A glycine just past the end of a helix marked the site addressed by a nanobody designed against a Planctomycetota methylated-DNA--[protein]-cysteine S-methyltransferase. All structures and effects described here were predicted by modelling, and none was tested in the laboratory.

Target sequence: MSHTTVQNDEQLIRRGQIRDGMTFMQRTWALCARIPRGSIATYGDLARALGAPGAARAVGLAMARNPDAPAVPCHRVVGADGSLHGFQGGLAKKAALLRAEGVPIVDGKADLACRHRFAR

Starting nanobody: QVQLVESGGGVVQPGRSLRLSCAASGSGIIVNLMGWYRQAPGKQRELVASIKSGSGNTNYADSVKGRFTISRDNSKNTMYLQMNSLKPEDTAVYYCYATARRASSTGYYDARLYWGQGTQVTVSS

A model of the two together, with the target as the first chain:
């Protein structure tokens, strides 16, 4: 793979853009980058937007392997009921980031009214 | 500083309706989300409903879907909860809550969570 191709894919991902030939993880990171401040998505939301509605566990793995936080804002990805999961800085830091962005966290859960709708 | 004032609670018979209001006040604030939690004696608090500013997206607890409707009047910075077909299980103290930040021009994120003092709803024959 050429250096130019690798650099282009990183910039496409940061802009939330998907091209033919991206891996599942690259497409997941690109969709994650579309989630704005003050919004969240569930692992299932991302799986559905990828056309793979059974792939929430694979989305979770992609979030764990995110190479480019915060441009790929994995802290904005939460469980189906809004529960916070799998953040390397710890759940307290994930909650603090979301609260500062205007997402309420009450009893360990983000408010699902903040869910981003992926346009496709 | 943001202040939230609830009103509209009371005692009603099962099957009847109540409308709760919550007015948010404070100069230079931007409200991101408003909603309601409730807590019955001896129980954990639970989300009832919330509404996000801008998008108007809503969130409802399963136990109230189809019976309760949340809405917002942006001109008055006031949120409403219409509660229809009330059941004894809806008896609780209802707390308004909101996330809000300063409207300062610096672009810093400093949103905070605010709570009202609560209003009692009692559904009994």
């Amino acid at each position: 793979m050429s250096h130019t191709t690798v650099q282009n894919d990183e910039q496409l991902i940061r802009r939330g853009q998907i091209r033919d030939g991206m891996t599942f993880m690259q497409r997941t990171w690109a969709l994650c980058a579309r989630i704005p401040r003050g919004s969240i998505a569930t692992y299932g939301d991302l799986a559905r937007a990828l056309g793979a509605p059974g792939a929430a566990r694979a989305v979770g793995l992609a979030m764990a392997r995110n190479p480019d936080a915060p441009a790929v804002p994995c802290h904005r990805v939460v469980g189906a009921d809004g529960s916070l999961h799998g953040f390397q800085g710890g759940l307290a830091k994930k909650a603090a980031l979301l609260r500062a962005e205007g997402v309420p966290i009450v009893d360990g859960k983000a408010d699902l009214a903040c869910r981003h709708r992926f346009a496709r | 500083q943001v202040q939230l004032v609830e009103s509209g609670g009371g005692v009603v018979q099962p099957g009847r309706s109540l409308r709760l209001s919550c007015a948010a006040s404070g100069s230079g604030i931007i409200v991101n989300l408003m909603g309601w939690y409730r807590q019955a004696p001896g129980k954990q608090r639970e989300l009832v409903a919330s509404i996000k500013s801008g998008s108007g997206n809503t969130n409802y607890a399963d136990s109230v879907k189809g019976r309760f409707t949340i809405s917002r009047d942006n001109s008055k910075n006031t949120m409403y909860l219409q509660m229809n077909s009330l059941k004894p299980e809806d008896t609780a103290v209802y707390y308004c809550y909101a996330t809000a930040r300063r409207a300062s021009s610096t672009g810093y994120y400093d949103a905070r969570l605010y709570w009202g003092q609560g209003t009692q709803v009692t559904v009994s024959s």

Numbering is sequential along each chain and follows no antibody scheme; residues belong to the binder unless assigned to the target. The glycine, target Gly102, hydrogen-bonded through its backbone to Asn32 in CDR1 and Thr99 in CDR3. Leu33, Tyr97 and Thr99 lay against target Pro104, framework Tyr37 and Trp115 covered target Val106, and Arg45 formed a salt bridge with target Asp107. Ser50, Asn59 and Tyr97 hydrogen-bonded to target Asp111, and CDR2 followed the target from Leu112 to Arg115.

The first mutant, Asn57Ser in CDR2 with Ala111Thr in CDR3, was expected to reduce affinity sharply relative to the starting design. Asn57 had touched target Ala113 and hydrogen-bonded to the backbone of target Arg115, while Ala111 had only grazed target Arg99, Ala100 and Gly102. Serine may have been too short to keep that bond, but the mutant could not be placed reliably, and neither mutation was isolated.

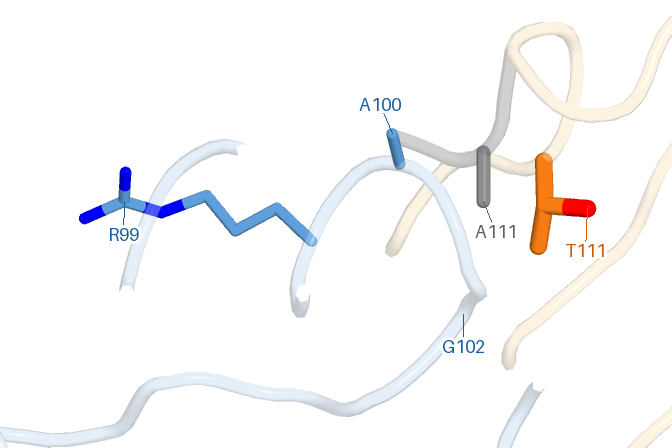
Ala111Thr is shown near target Arg99, Ala100 and Gly102, with the old side chain gray, the new one orange and target residues blue. Throughout, dashed lines are the polar contacts of just the one model drawn; the text goes by what most predictions agree on, which may be fewer bonds.

Ser104Thr and Thr106Ser, both in CDR3, were together expected to enhance affinity and were carried forward. Neither position held a persistent target contact before or after, so direct contacts did not explain the gain. Moving a methyl group between them may have altered the loop's preferred shape.

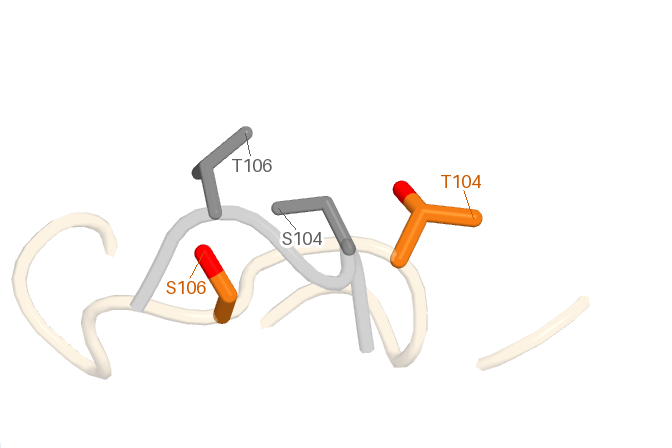
Ser104Thr and Thr106Ser are shown with the old binder superimposed on the new pose.

Ala111Pro was expected to leave affinity about level with the best design so far, and was not kept. Proline rested against target Ala100 and Gly102, but alanine's backbone hydrogen bond with target Ala100 disappeared, consistent with proline's lack of an amide hydrogen. Asn32 also lost its bond to target Gly38 and its packing on target Gly102, and Asn59 its bond to target Asp111. The new packing may have offset these losses.

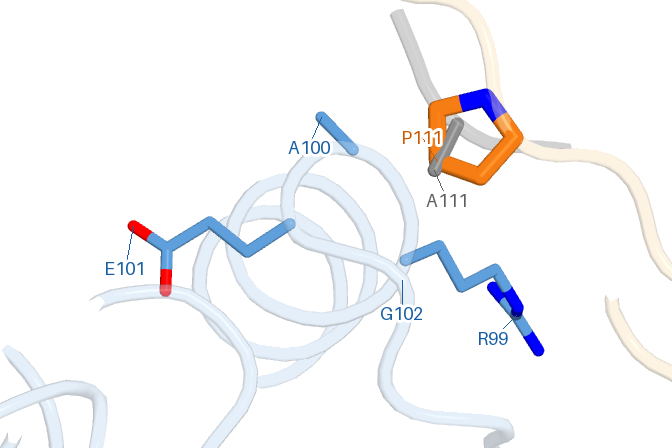
Ala111Pro is shown beside target Arg99 through Gly102.

Combining Thr99Val with Ala111Pro was expected to reduce affinity greatly, and no dependable binding mode emerged. Valine resembles threonine in shape but lacks the hydroxyl suited to bonding with the backbone of target Gly102. Since proline alone had been roughly neutral, Thr99Val was the likelier cause.

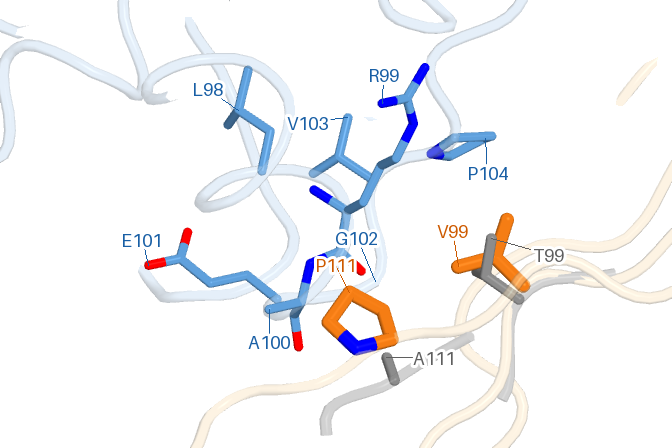
Thr99Val and Ala111Pro are overlaid on the earlier pose, near target Leu98 through Pro104.

For Lys52Asn in CDR2 with Tyr109Trp in CDR3, a large reduction in affinity was expected. Lys52 had lain against target Ala113 and Cys114, while Tyr109 had hydrogen-bonded to target Arg37 and packed against it and target Glu101. Asparagine lacks lysine's long aliphatic stem, and tryptophan lacks tyrosine's hydroxyl. Either could have mattered, but the mutant's placement was too uncertain to tell.

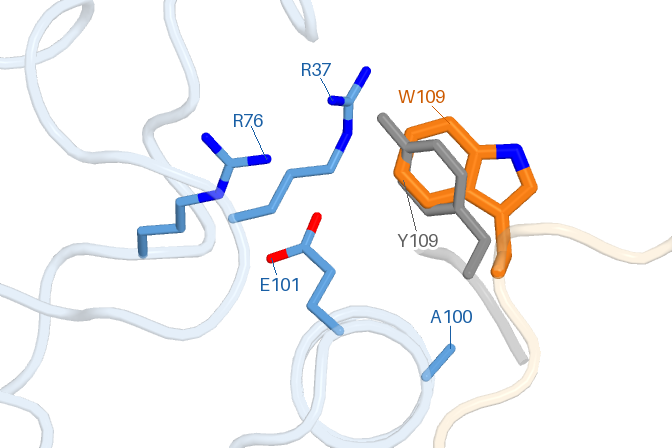
Tyr109Trp is overlaid on the earlier pose, near target Arg37, Arg76, Ala100 and Glu101.

The mutant carrying Lys52Glu and Asp110Gln was expected to reduce affinity severely, and its contacts could not be assigned. Glutamate shortened the side chain and reversed the charge beside target Ala113 and Cys114. Asp110 in CDR3 had shared a backbone hydrogen bond with target Ala100, which glutamine could in principle retain, although a shift in the loop might have broken it.

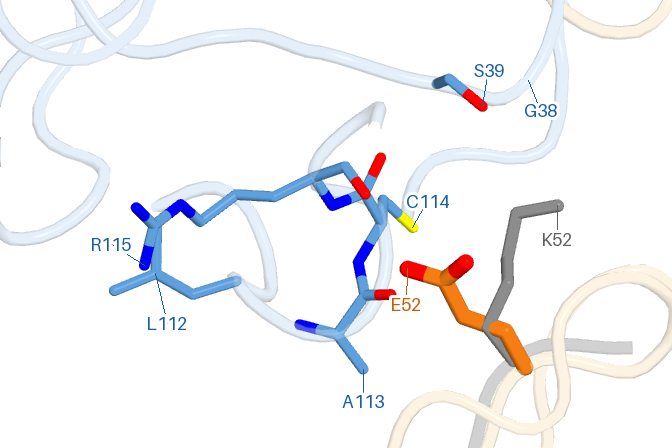
Lys52Glu is overlaid on the earlier pose, near target Gly38, Ser39 and Leu112 through Arg115.

Ser53Val in CDR2 together with Tyr109Thr was expected to enhance affinity, and this became the best design so far. Position 53 made no lasting target contact in either form, and Thr109 gave up tyrosine's contacts with target Arg37 and Glu101, which were evidently dispensable here. Asp110 gained packing on target Ala100, while Arg101 approached the like-charged target Arg37. CDR3 may have settled differently, but neither mutation could be credited alone.

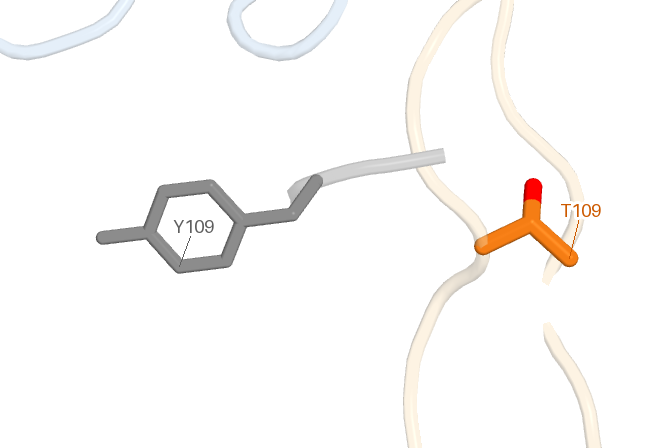
Tyr109Thr is shown with the old binder superimposed on the new pose.

On its own, Thr99Val was expected to reduce affinity substantially. Valine still packed against target Gly102 and Pro104, but the hydrogen bond to the glycine backbone was gone. Asn32 lost its hold on the same glycine, and Asp110 its packing on target Ala100. The threonine hydroxyl thus appeared to help position the neighbouring binder residues as well as to bond.

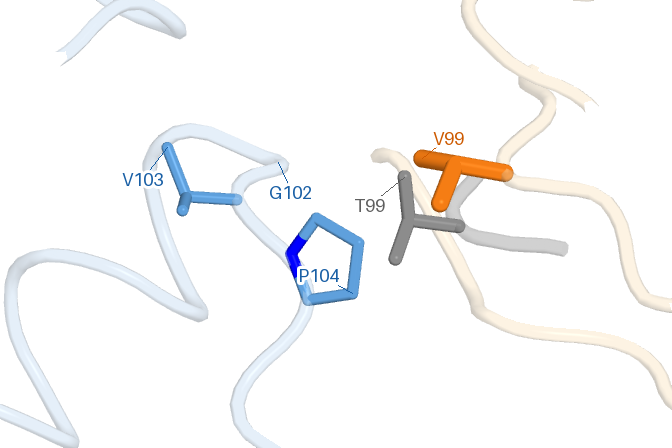
Thr99Val is shown with target Gly102, Val103 and Pro104.

With Ala111Arg and Leu113Ile in CDR3, expected affinity fell steeply. Ala111 had bonded backbone to backbone with target Ala100, and Leu113 had only brushed target Pro104 and Val106; the mutant yielded no trustworthy complex. An added positive charge near target Arg37 and Arg99 may have been unfavorable, as may the different branching of isoleucine.

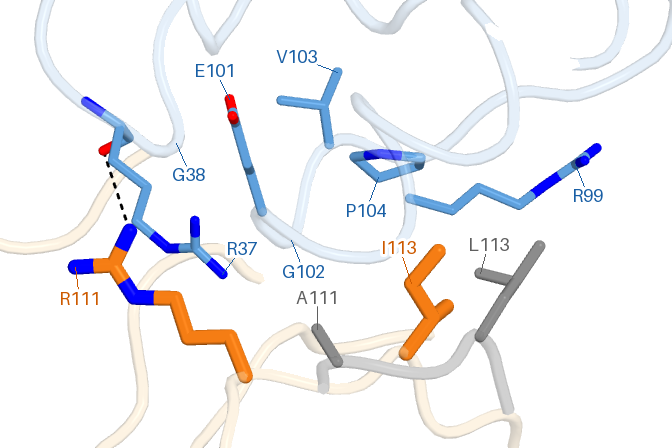
Ala111Arg and Leu113Ile are shown with target residues including Arg37, Arg99, Glu101 and Pro104.

Lys52Gly with Asp110Ser was expected to reduce affinity. Glycine kept only a glancing contact with target Ala113 and none with target Cys114, and serine lost aspartate's packing on target Ala100. Leu33 gained contact with target Ala113, but Asn32 disengaged from target Gly102. Trimming both side chains probably removed support from the two flanks of the site.

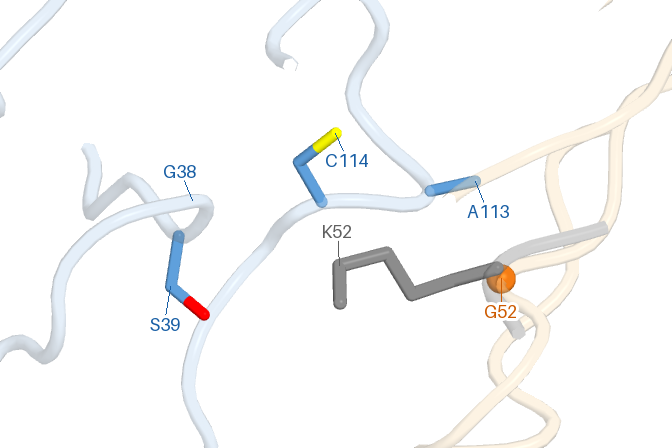
Lys52Gly is shown with target Gly38, Ser39, Ala113 and Cys114.

Pairing Lys52Arg with Thr99Val was expected to reduce affinity markedly and left the binding mode unresolved. Removing the hydroxyl that engaged target Gly102 had already been costly alone and could account for the result. Whether arginine could replace lysine against target Ala113 and Cys114 therefore remained open.

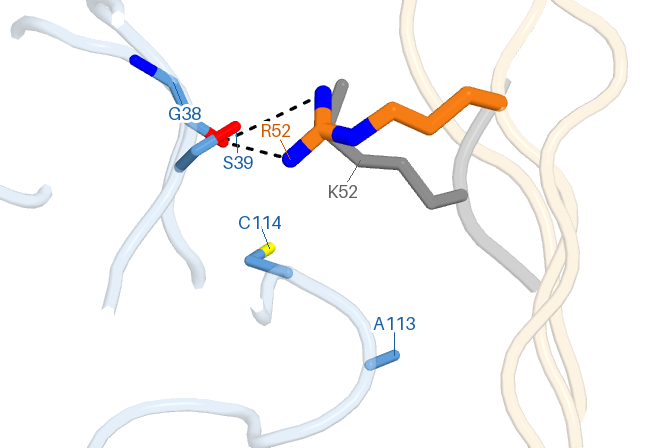
Lys52Arg is shown beside target Gly38, Ser39, Ala113 and Cys114.

Asn32Arg and Asp110Tyr together brought a large expected reduction in affinity. Arginine lost asparagine's hydrogen bond and scarcely met target Gly102, while tyrosine only skimmed target Ala100. The backbone bond between Ala111 and target Ala100 also vanished, and separation of Arg101 from target Arg37 evidently did not compensate. The larger side chains may have fitted poorly against these small target residues.

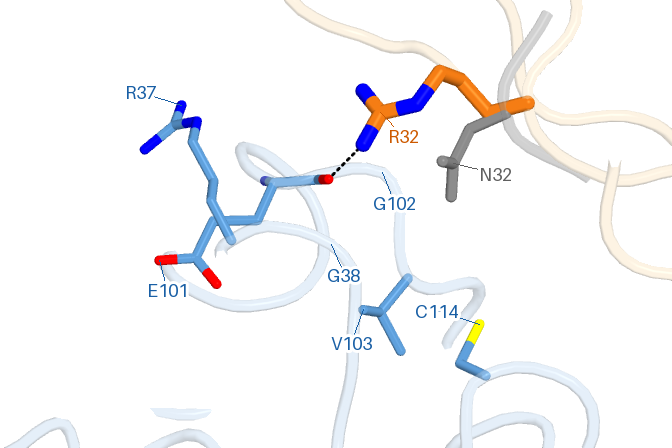
Asn32Arg is shown with target residues including Arg37, Gly38, Glu101 and Gly102.

The mutant with Asn32Leu and Thr104Gly was expected to reduce affinity strongly. Leucine, close to asparagine in size but nonpolar, made no hydrogen bond to target Gly102 and hardly touched it. Thr99 lost its own bond there and its packing on target Pro104, although Lys52 gained bonds to target Gly38 and Ser39. Position 104 had no stable target contact either way, so the contacts pointed to Asn32Leu, though glycine might also have loosened CDR3.

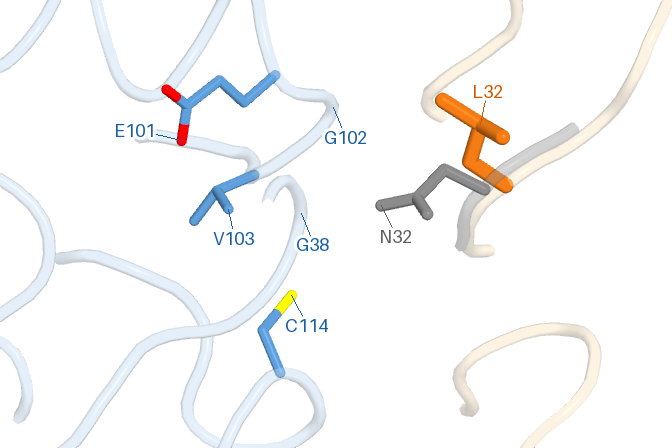
Asn32Leu is shown with target Gly38, Glu101, Gly102, Val103 and Cys114.

The single mutation Ala111Tyr was expected to enhance affinity and was carried forward. Tyrosine preserved the backbone hydrogen bond with target Ala100 and added packing across target Ala100, Glu101 and Gly102. Its flat ring probably suited the surface left open by the target's alanine and glycine. Arg101 also no longer lay near target Arg37, which may have eased repulsion.

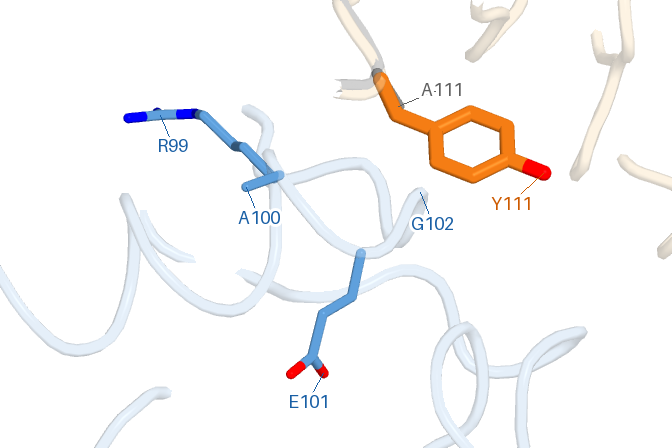
Ala111Tyr is shown beside target Arg99 through Gly102.

Ser50His with Asn59His, both in CDR2, was expected to reduce affinity far below that of the best design so far. Ser50 had hydrogen-bonded to target Asp111, and Asn59 had rested on target Leu112 and Ala113. The mutant could not be positioned with confidence; the imidazole rings may have crowded a region that accommodated smaller polar groups.

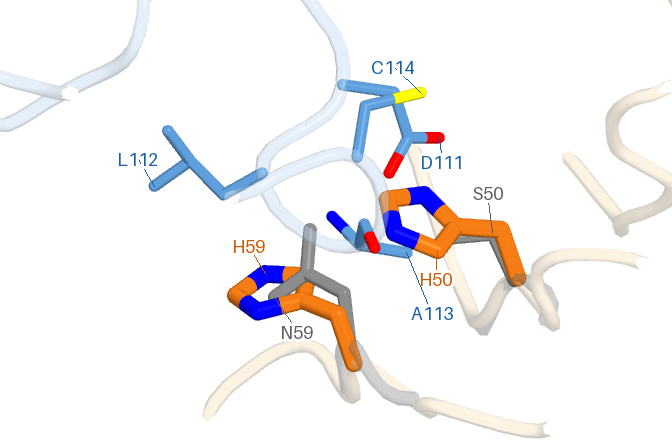
Ser50His and Asn59His are overlaid on the earlier pose, near target Asp111 through Cys114.

For Thr99Ile, affinity was expected to drop sharply. Isoleucine retained packing on target Gly102 and Pro104 and reached target Arg99, but lost the hydrogen bond to the glycine backbone. As with valine, nonpolar contact apparently could not replace the hydroxyl.

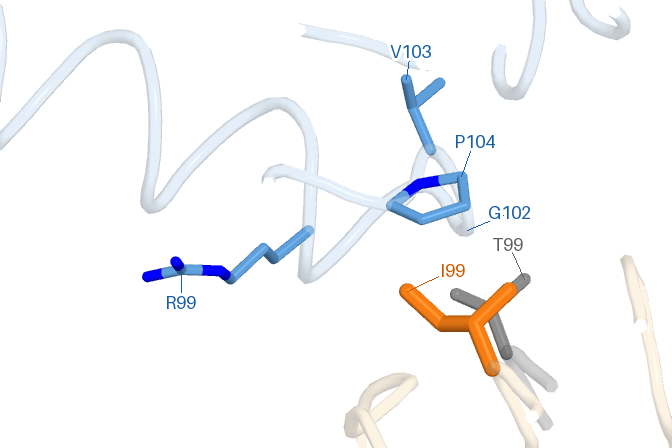
Thr99Ile is shown with target Arg99, Gly102, Val103 and Pro104.

The best design overall carried Ser53Val, Ser104Thr, Thr106Ser, Tyr109Thr and Ala111Tyr. Together these mutations were expected to enhance affinity greatly over the starting nanobody, and the interface was modelled with confidence.

Final nanobody: QVQLVESGGGVVQPGRSLRLSCAASGSGIIVNLMGWYRQAPGKQRELVASIKVGSGNTNYADSVKGRFTISRDNSKNTMYLQMNSLKPEDTAVYYCYATARRATSSGYTDYRLYWGQGTQVTVSS

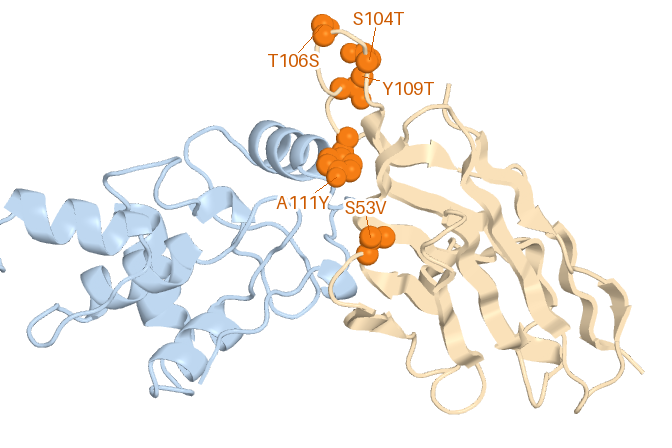
The final complex is shown with the target pale blue, the binder pale orange and side chains that differ from the start as orange spheres.

The predictions favored a binder that met the backbone of target Gly102 with compact hydrogen-bonding side chains, most clearly Thr99 and probably Asn32, and laid an aromatic ring at position 111 across target Ala100 to Gly102. The favored design also kept a small hydroxyl at position 50 for target Asp111, a long side chain at 52 against target Ala113 and Cys114, and asparagines at 57 and 59, although these were changed only in paired mutants. Leu33, Tyr37, Tyr97 and Trp115 supplied packing around target Pro104 and Val106, and Arg45 paired with target Asp107, but none was varied. CDR3 positions 104, 106 and 109 tolerated small polar residues. The predictions argued against nonpolar replacements for Thr99 and, less directly, against bulky or nonpolar residues at 32, shorter ones at 52, arginine at 111, and histidines at 50 and 59.